Engineer: The target, a DUF3368 domain-containing protein from Bacteroidota, offers a site where many acidic side chains and a few basic ones mix with hydrophobic groups. How does a binder cover the greasy parts without stranding a charge?

The target sequence is: MLIVSDTSAISNLLLIDRLTLLKYVYQNIVIPPSVHTELLELAKFGGDISKYLAAEWIEIKTPSDILLIGNLLKDLDEGEAEAIVLAKELGADYLLIDERRGYKIADKMGLTAIGLIGVLLKAKSEGHIKKVLPIVDALRNDAGFWINDKFCDEIRILAGEQ

The starting minibinder, 80 residues long, is: RLRDLSPRQRRRLFVQLLSNPDMMDLYPEDELDELADPDSPLAQRYAKSYTPEQFEVFMRVFRRKYARWKERKRRRRRRQ

Co-folded model of the target and the binder:
């Protein structure tokens, strides 16, 4: 199973010390160089990225289609554009992306996009975590992952939790 | 509102910049424009919430993403 990721899921899970959930669910993750650069910026801001740096199961690969990246940069951030193009070039099973515009573009290109909440739901279904909502609360409170109360209610229903 | 954020909320804004550049759509453009100017009163207020090294990183990342957000917004207006 081949997963390409942008920055969002990795940075959020790293900040709540749950990065290994990606390893348990997907085993191997590929990121473009721009995503690696953004994670290094987190360290310069004072974030502890030691567990990302130690994660040998995260591989950096460079997308080659510079023209397609350039077209996507008209509407997307660099990490998103590179991740989409890399996912296309590698024939990735999933693209892990949480940005709405990137999600729509990936879908239109025939990629299967998944979000961080989808990762948590899968991790619960596979027995890696018991409850999703405590992790969602940690994401909101400690990592700054923006989820409104309505979406939290939808997650509660999907997860079958109180 | 960017000018109403607490120091803790300002640090969380940095994580948002890394994770979700659409976060800029949540704030008034005039406040984003002000924060992008490092000499502005808003940027100076943000500087007080960080060490000098953290402020340098915050402003470099913010201004890079702001510039791309601004260009995409300009392109959308020309297409419409």
């Amino acid at each position: 199973m081949l997963i390409v990721s942008d920055t969002s899921a990795i940075s959020n899970l790293l900040l709540i010390d749950r990065l290994t959930l990606l390893k348990y669910v997907y085993q191997n993750i590929v990121i473009p160089p721009s995503v690696h650069t953004e994670l290094l910026e987190l360290a310069k801001f004072g974030g502890d990225i030691s567990k990302y740096l130690a994660a040998e199961w995260i591989e950096i690969k460079t997308p080659s289609d510079i023209l397609l990246i350039g077209n996507l940069l008209k509407d997307l951030d660099e990490g998103e554009a590179e991740a989409i193009v890399l996912a296309k070039e590698l024939g990735a099973d999933y693209l892990l992306i949480d940005e709405r515009r990137g999600y729509k573009i990936a879908d239109k290109m025939g990629l299967t996009a998944i979000g961080l909440i989808g990762v948590l739901l899968k991790a619960k279904s596979e027995g890696h975590i018991k409850k999703v909502l405590p992790i969602v609360d940690a994401l909101r409170n400690d990592a700054g992952f923006w989820i409104n109360d309505k979406f939290c209610d939808e997650i509660r229903i999907l997860a079958g939790e109180q | 509102r960017l000018r109403d954020l607490s120091p803790r909320q300002r640090r969380r804004l940095f994580v948002q910049l890394l994770s979700n550049p659409d976060m800029m759509d949540l704030y008034p453009e005039d406040e984003l424009d002000e924060l992008a100017d490092p000499d502005s009163p808003l940027a100076q207020r943000y500087a007080k919430s960080y060490t000098p090294e953290q402020f340098e990183v915050f402003m470099r990342v913010f201004r890079r993403k702001y510039a791309r957000w601004k260009e995409r917004k300009r392109r959308r207006r020309r297409r419409q």

Analyst: Every structure and outcome here is a computed prediction, not a measurement. The starting design is our baseline, and it has no reliable docked position.

Engineer: Does F14L, in the binder's first helix, sacrifice binding strength?

Analyst: Yes, predicted strength falls. Leucine stays hydrophobic but gives up the aromatic ring. Neither version docks convincingly, so no contact explains the loss.

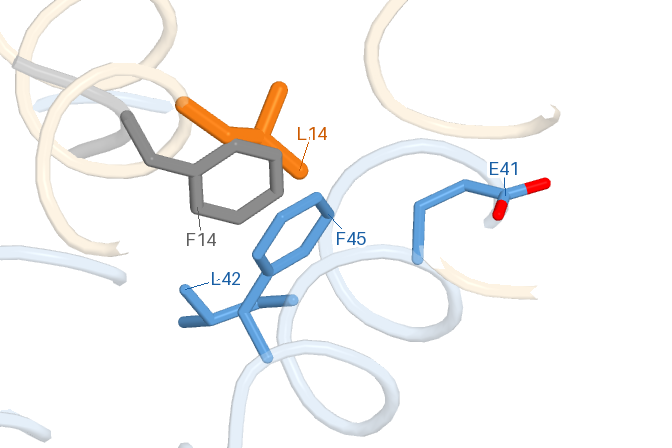
F14L near target Glu41, Leu42 and Phe45, with the old side chain gray, the new one orange and target residues blue. Each close-up shows one of several predicted models, with close polar atoms joined by dashes; only those that persist from model to model count as bonds in the text.

Engineer: Is the mutant with R8Y and R75Q likely to gain or lose affinity?

Analyst: Likely to lose it. Helices 1 and 5 each shed a positive charge, which may be unhelpful against an acidic site, but the binder's placement remains uncertain.

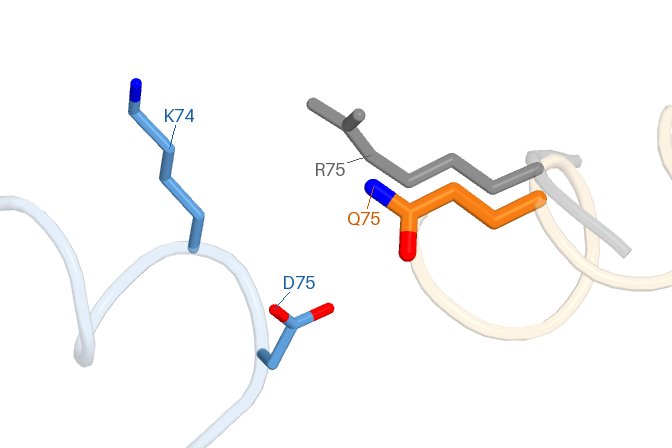
R75Q near target Lys74 and Asp75, with the old binder laid onto the new pose.

Engineer: Do F14H and V61E improve, impair or maintain binding?

Analyst: They likely impair it. Hydrophobic side chains in helices 1 and 5 turn polar, and no dependable pose emerges.

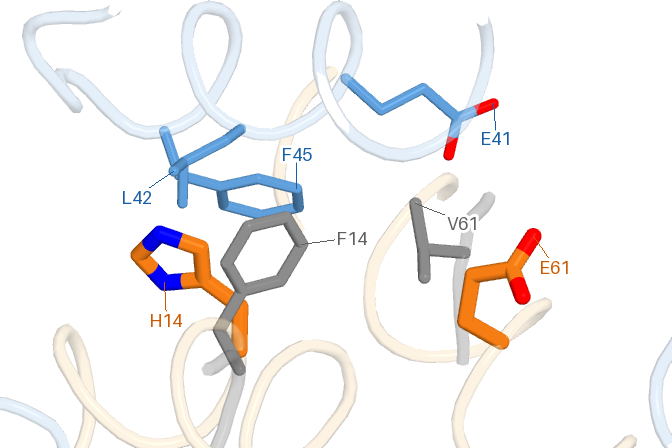
F14H and V61E with target Glu41, Leu42 and Phe45.

Engineer: Could R8W with Q16L boost binding?

Analyst: No, the pair likely reduces it. Helix 1 becomes greasier without finding a definite place on the target.

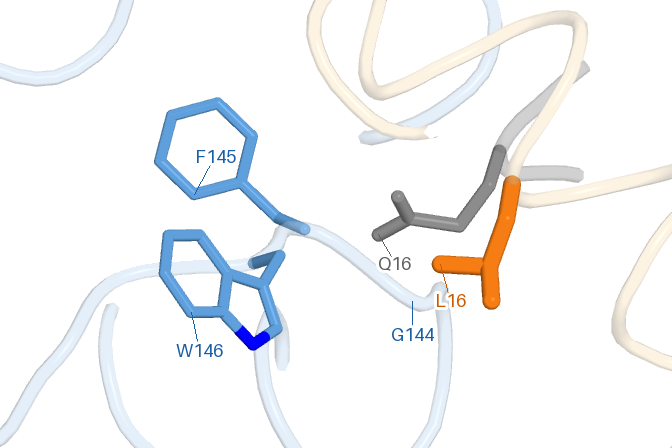
Q16L near target Gly144, Phe145 and Trp146.

Engineer: Verdict on S19L?

Analyst: Predicted to be detrimental. A small hydroxyl-bearing side chain in helix 1 becomes bulky and nonpolar, and docking stays unresolved.

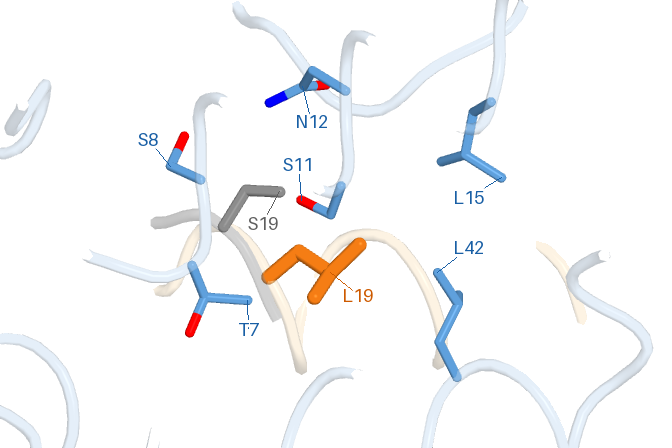
S19L near target Ser8, Asn12 and Leu15.

Engineer: Is the Q16Y mutant stronger or weaker than the baseline?

Analyst: Weaker, as modelled. An aromatic ring replaces the amide in helix 1, with no trustworthy contacts to show why it fares worse.

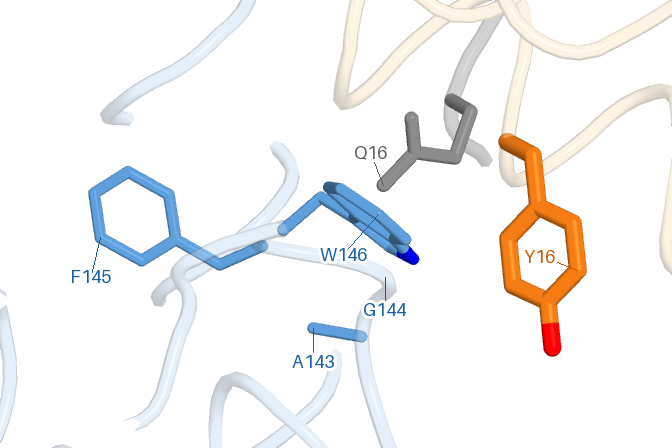
Q16Y near target Ala143, Gly144, Phe145 and Trp146.

Engineer: Do L18D and D22E cost binding strength?

Analyst: Yes, a loss is predicted. Helix 1 trades a hydrophobic group for an acid, while an acid in helix 2 lengthens. The pose is still unsettled.

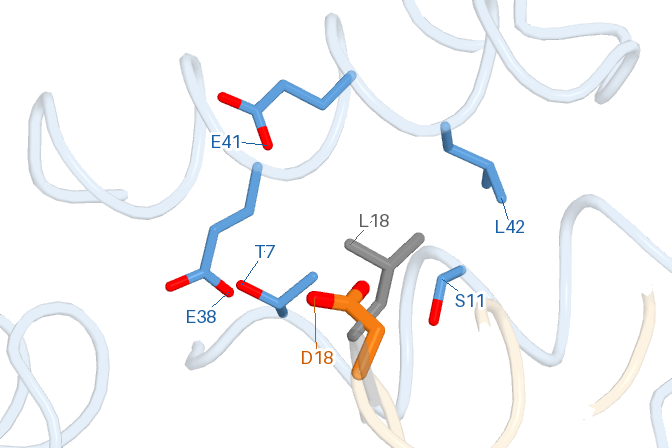
L18D near target Glu38, Glu41 and Leu42.

Engineer: Would D22E with R68Q gain or lose affinity?

Analyst: It likely loses. Helix 5 gives up a positive charge alongside the longer acid, but there is no credible interface to interpret.

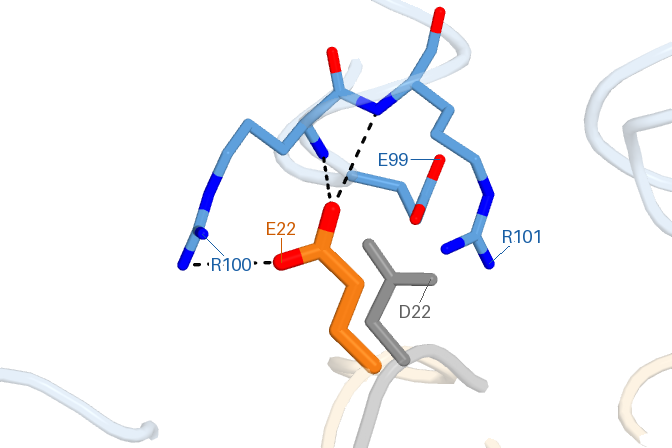
D22E near target Glu99, Arg100 and Arg101.

Engineer: Estimate the effect of S19R with Q54M.

Analyst: Binding is likely impaired. Helix 1 gains a long cation and helix 5 a nonpolar chain, without fixing the binder's position. The baseline remains the starting design.

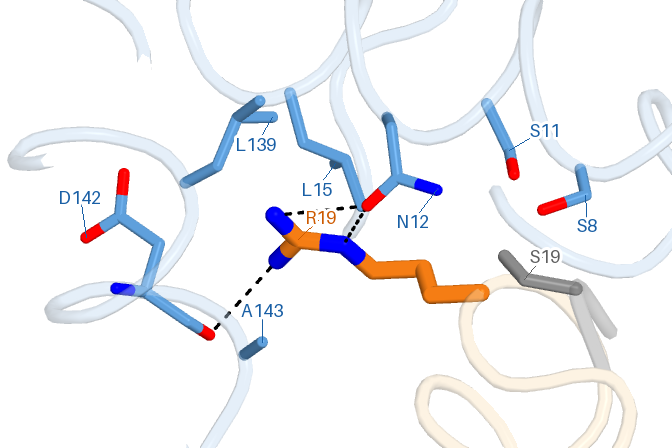
S19R near target Ser8, Asn12 and Asp142.

Engineer: Could P21H with R60N boost binding?

Analyst: Yes, the predicted boost is large, and a well-defined pose appears. Binder His21, in helix 2, hydrogen-bonds to target Asp77 and lies against it and Glu80. Histidine can donate a hydrogen bond to a carboxylate, which proline cannot. Asn60, in helix 5, makes no consistent contact, yet the changes arrive together, so neither earns sole credit. Both enter the baseline.

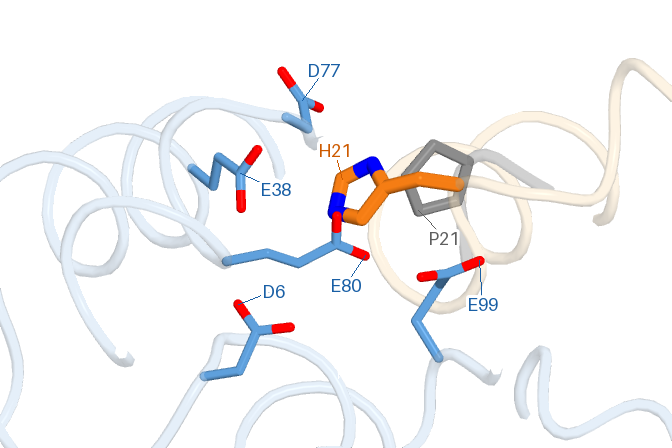
P21H near target Asp77, Glu80 and Glu99.

Engineer: Verdict on V15Y?

Analyst: Predicted to be beneficial. Binder Val15, in helix 1, touches target Leu15 and Gly144. Tyrosine keeps Leu15 and trades Gly144 for Leu42, Phe45 and Ala143, so the larger ring probably covers this hydrophobic patch better.

Elsewhere, binder Ser19 stops resting on target Ser8 but hydrogen-bonds to the Gly144 backbone. Binder Val57 meets target Phe45, and binder Arg64 forms a salt bridge with target Glu38. Tyr15 is carried forward.

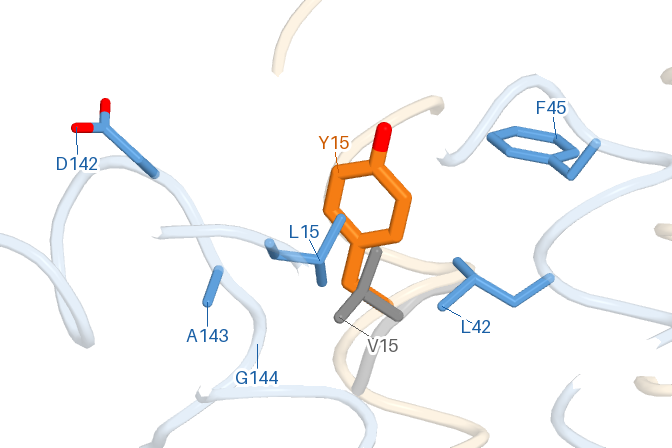
V15Y with target Leu15, Leu42, Phe45 and Ala143.

Engineer: Is the N20Q mutant stronger or weaker than that baseline?

Analyst: Weaker, by prediction. Binder Asn20, in a loop, only grazes target Glu99 and Trp146, and glutamine just brushes Asp98, Gly144 and Trp146. Meanwhile, binder Phe14 loses contact with target Glu41, and binder Asp22 loses its salt bridge to target Arg101. The extra length may disturb neighbours while gaining little itself.

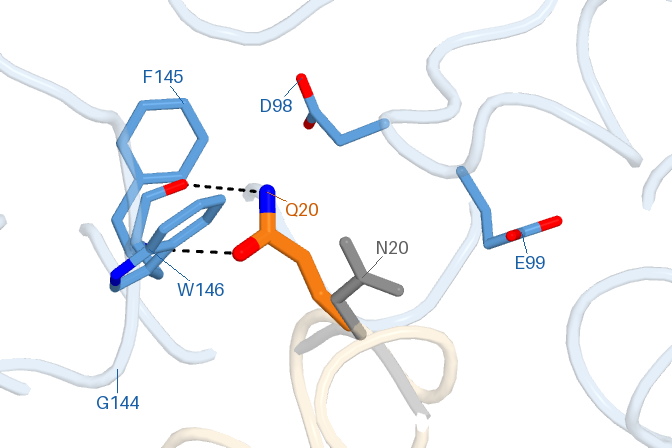
N20Q near target Asp98, Glu99, Gly144 and Trp146.

Engineer: Do Y15Q and S19G sacrifice binding strength?

Analyst: Yes, the computed loss is large. Of the tyrosine's four target partners, glutamine keeps only Leu15. Glycine loses the serine's hydrogen bonds to target Asn12 and the Gly144 backbone, and scarcely reaches Ser8. Binder Val57 also leaves target Phe45. Lost packing and lost hydrogen bonds may both matter, and glycine can loosen a helix.

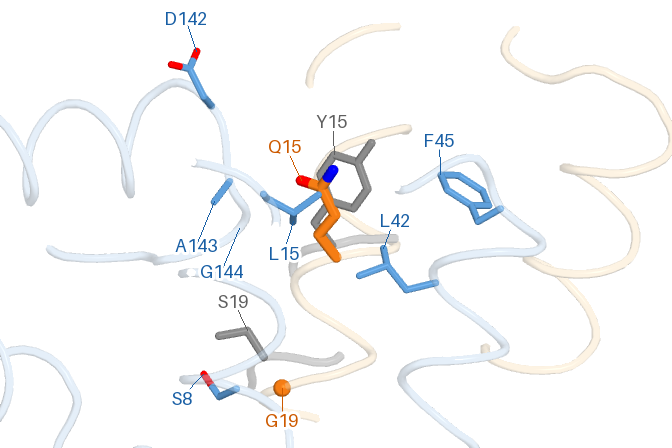
Y15Q and S19G with target Ser8, Leu15, Leu42 and Phe45.

Engineer: Is Y15R with S19G likely to gain or lose affinity?

Analyst: Likely to lose a great deal, and the binder no longer docks reliably. A charged group seems ill suited to the patch that binder Tyr15 covers, though the serine's hydroxyl is also missing. The baseline keeps Tyr15 and Ser19.

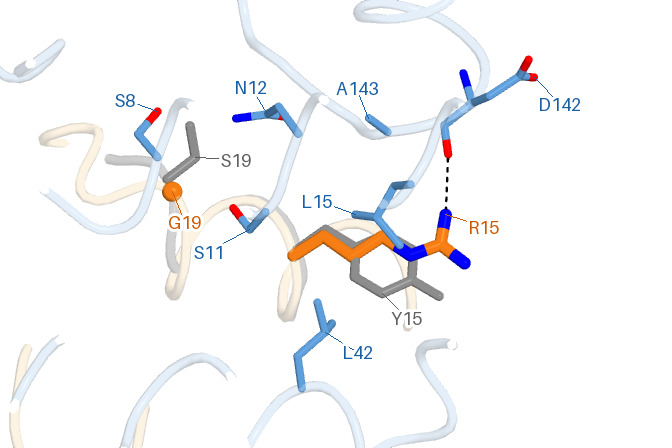
Y15R and S19G with target Ser8, Asn12, Leu15 and Leu42.

Engineer: Do D22E and V61M improve, impair or maintain binding?

Analyst: They likely impair it. Binder Glu22 switches the aspartate's salt bridge from target Arg101 to Arg100, and presses against the like-charged Glu99. Binder Met61 touches target Glu41, as valine does.

Binder Arg72 and Arg79 gain salt bridges to target Asp77 and Asp75, respectively. However, binder Phe14 and Val57 lose target Glu41, and binder Arg64 loses target Glu38. The longer methionine may unsettle that region, although its effect is not isolated.

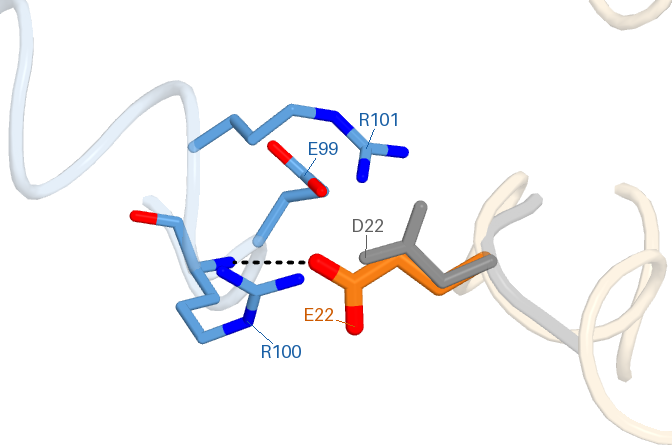
D22E near target Glu99, Arg100 and Arg101.

Engineer: Could D22E with Q54E boost binding?

Analyst: Yes, it likely does. Binder Glu22 now bridges both target Arg100 and Arg101, where aspartate reaches only Arg101, though Glu99 remains close. Binder Glu54, in helix 5, still leans on target Phe45 but loses the glutamine's hydrogen bond to its backbone. Binder Ser19 also loses its bond to target Gly144.

The extra salt bridge may outweigh those losses, but D22E also appears in losing mutants, so the gain belongs to the pair. Both join the baseline.

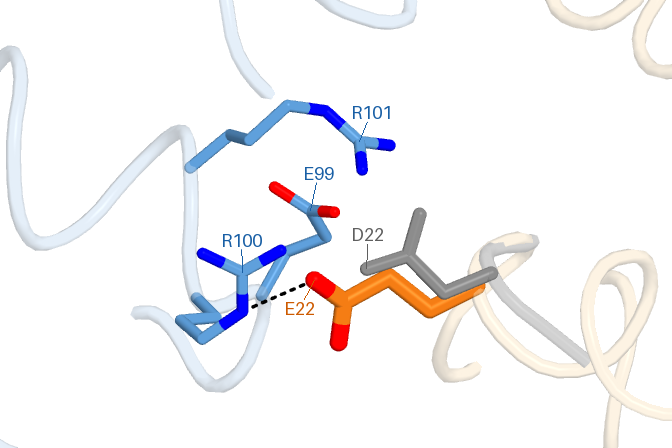
D22E with target Glu99, Arg100 and Arg101.

Engineer: Verdict on H21P with Y50M?

Analyst: Predicted to be beneficial, so both are kept. The restored binder Pro21 retains the histidine's contact with target Asp77 but drops Glu99. Binder Met50, in a loop, sits against target Phe45 as tyrosine does, and binder Arg11 gains a hydrogen bond to that residue's backbone. Flexible methionine may let this region settle, but the contacts do not establish a cause. His21 is apparently dispensable in this setting.

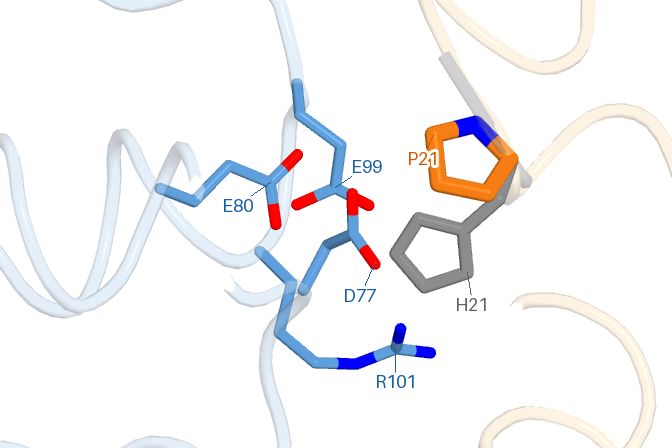
H21P near target Asp77, Glu80 and Glu99.

Engineer: Which design comes out best overall?

Analyst: This last mutant, which differs from the start by V15Y, D22E, Y50M, Q54E and R60N. It has a confidently modelled interface and far better predicted binding.

Its sequence is: RLRDLSPRQRRRLFYQLLSNPEMMDLYPEDELDELADPDSPLAQRYAKSMTPEEFEVFMNVFRRKYARWKERKRRRRRRQ

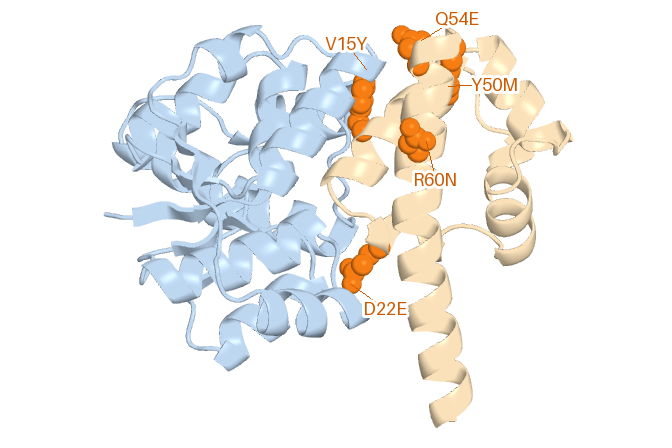
The final complex, with the target pale blue, the binder pale orange and side chains that differ from the start as orange spheres.

Engineer: What does this target want from a binder?

Analyst: The predictions favor a hydrophobic core around target Leu15, Leu42 and Phe45. An aromatic ring at binder position 15 spans all three, the best-supported single gain. Binder Phe14 and Leu18 add cover on Leu42, while Phe14, Met50, Val57 and Phe58 surround Phe45. A small polar side chain suits binder position 19, where serine hydrogen-bonds to target Ser8 and Asn12.

Around that core, they favor complementary charges. Binder Arg8 pairs with target Asp142, Arg64 with Glu38 and Glu41, Lys65 with Glu38 and Asp77, Arg68 with Glu78, and Arg75 with Asp75. An acid at binder position 22 meets target Arg101.

They argue against lengthening binder Asn20, replacing Ser19 with bulky residues, or removing the Tyr15 ring and Ser19 hydroxyl together. Stripping hydrophobic groups from binder positions 14 and 18, or positive charges from 8, 68 and 75, also looks unfavorable, though that evidence comes from poorly docked mutants, mostly with paired changes.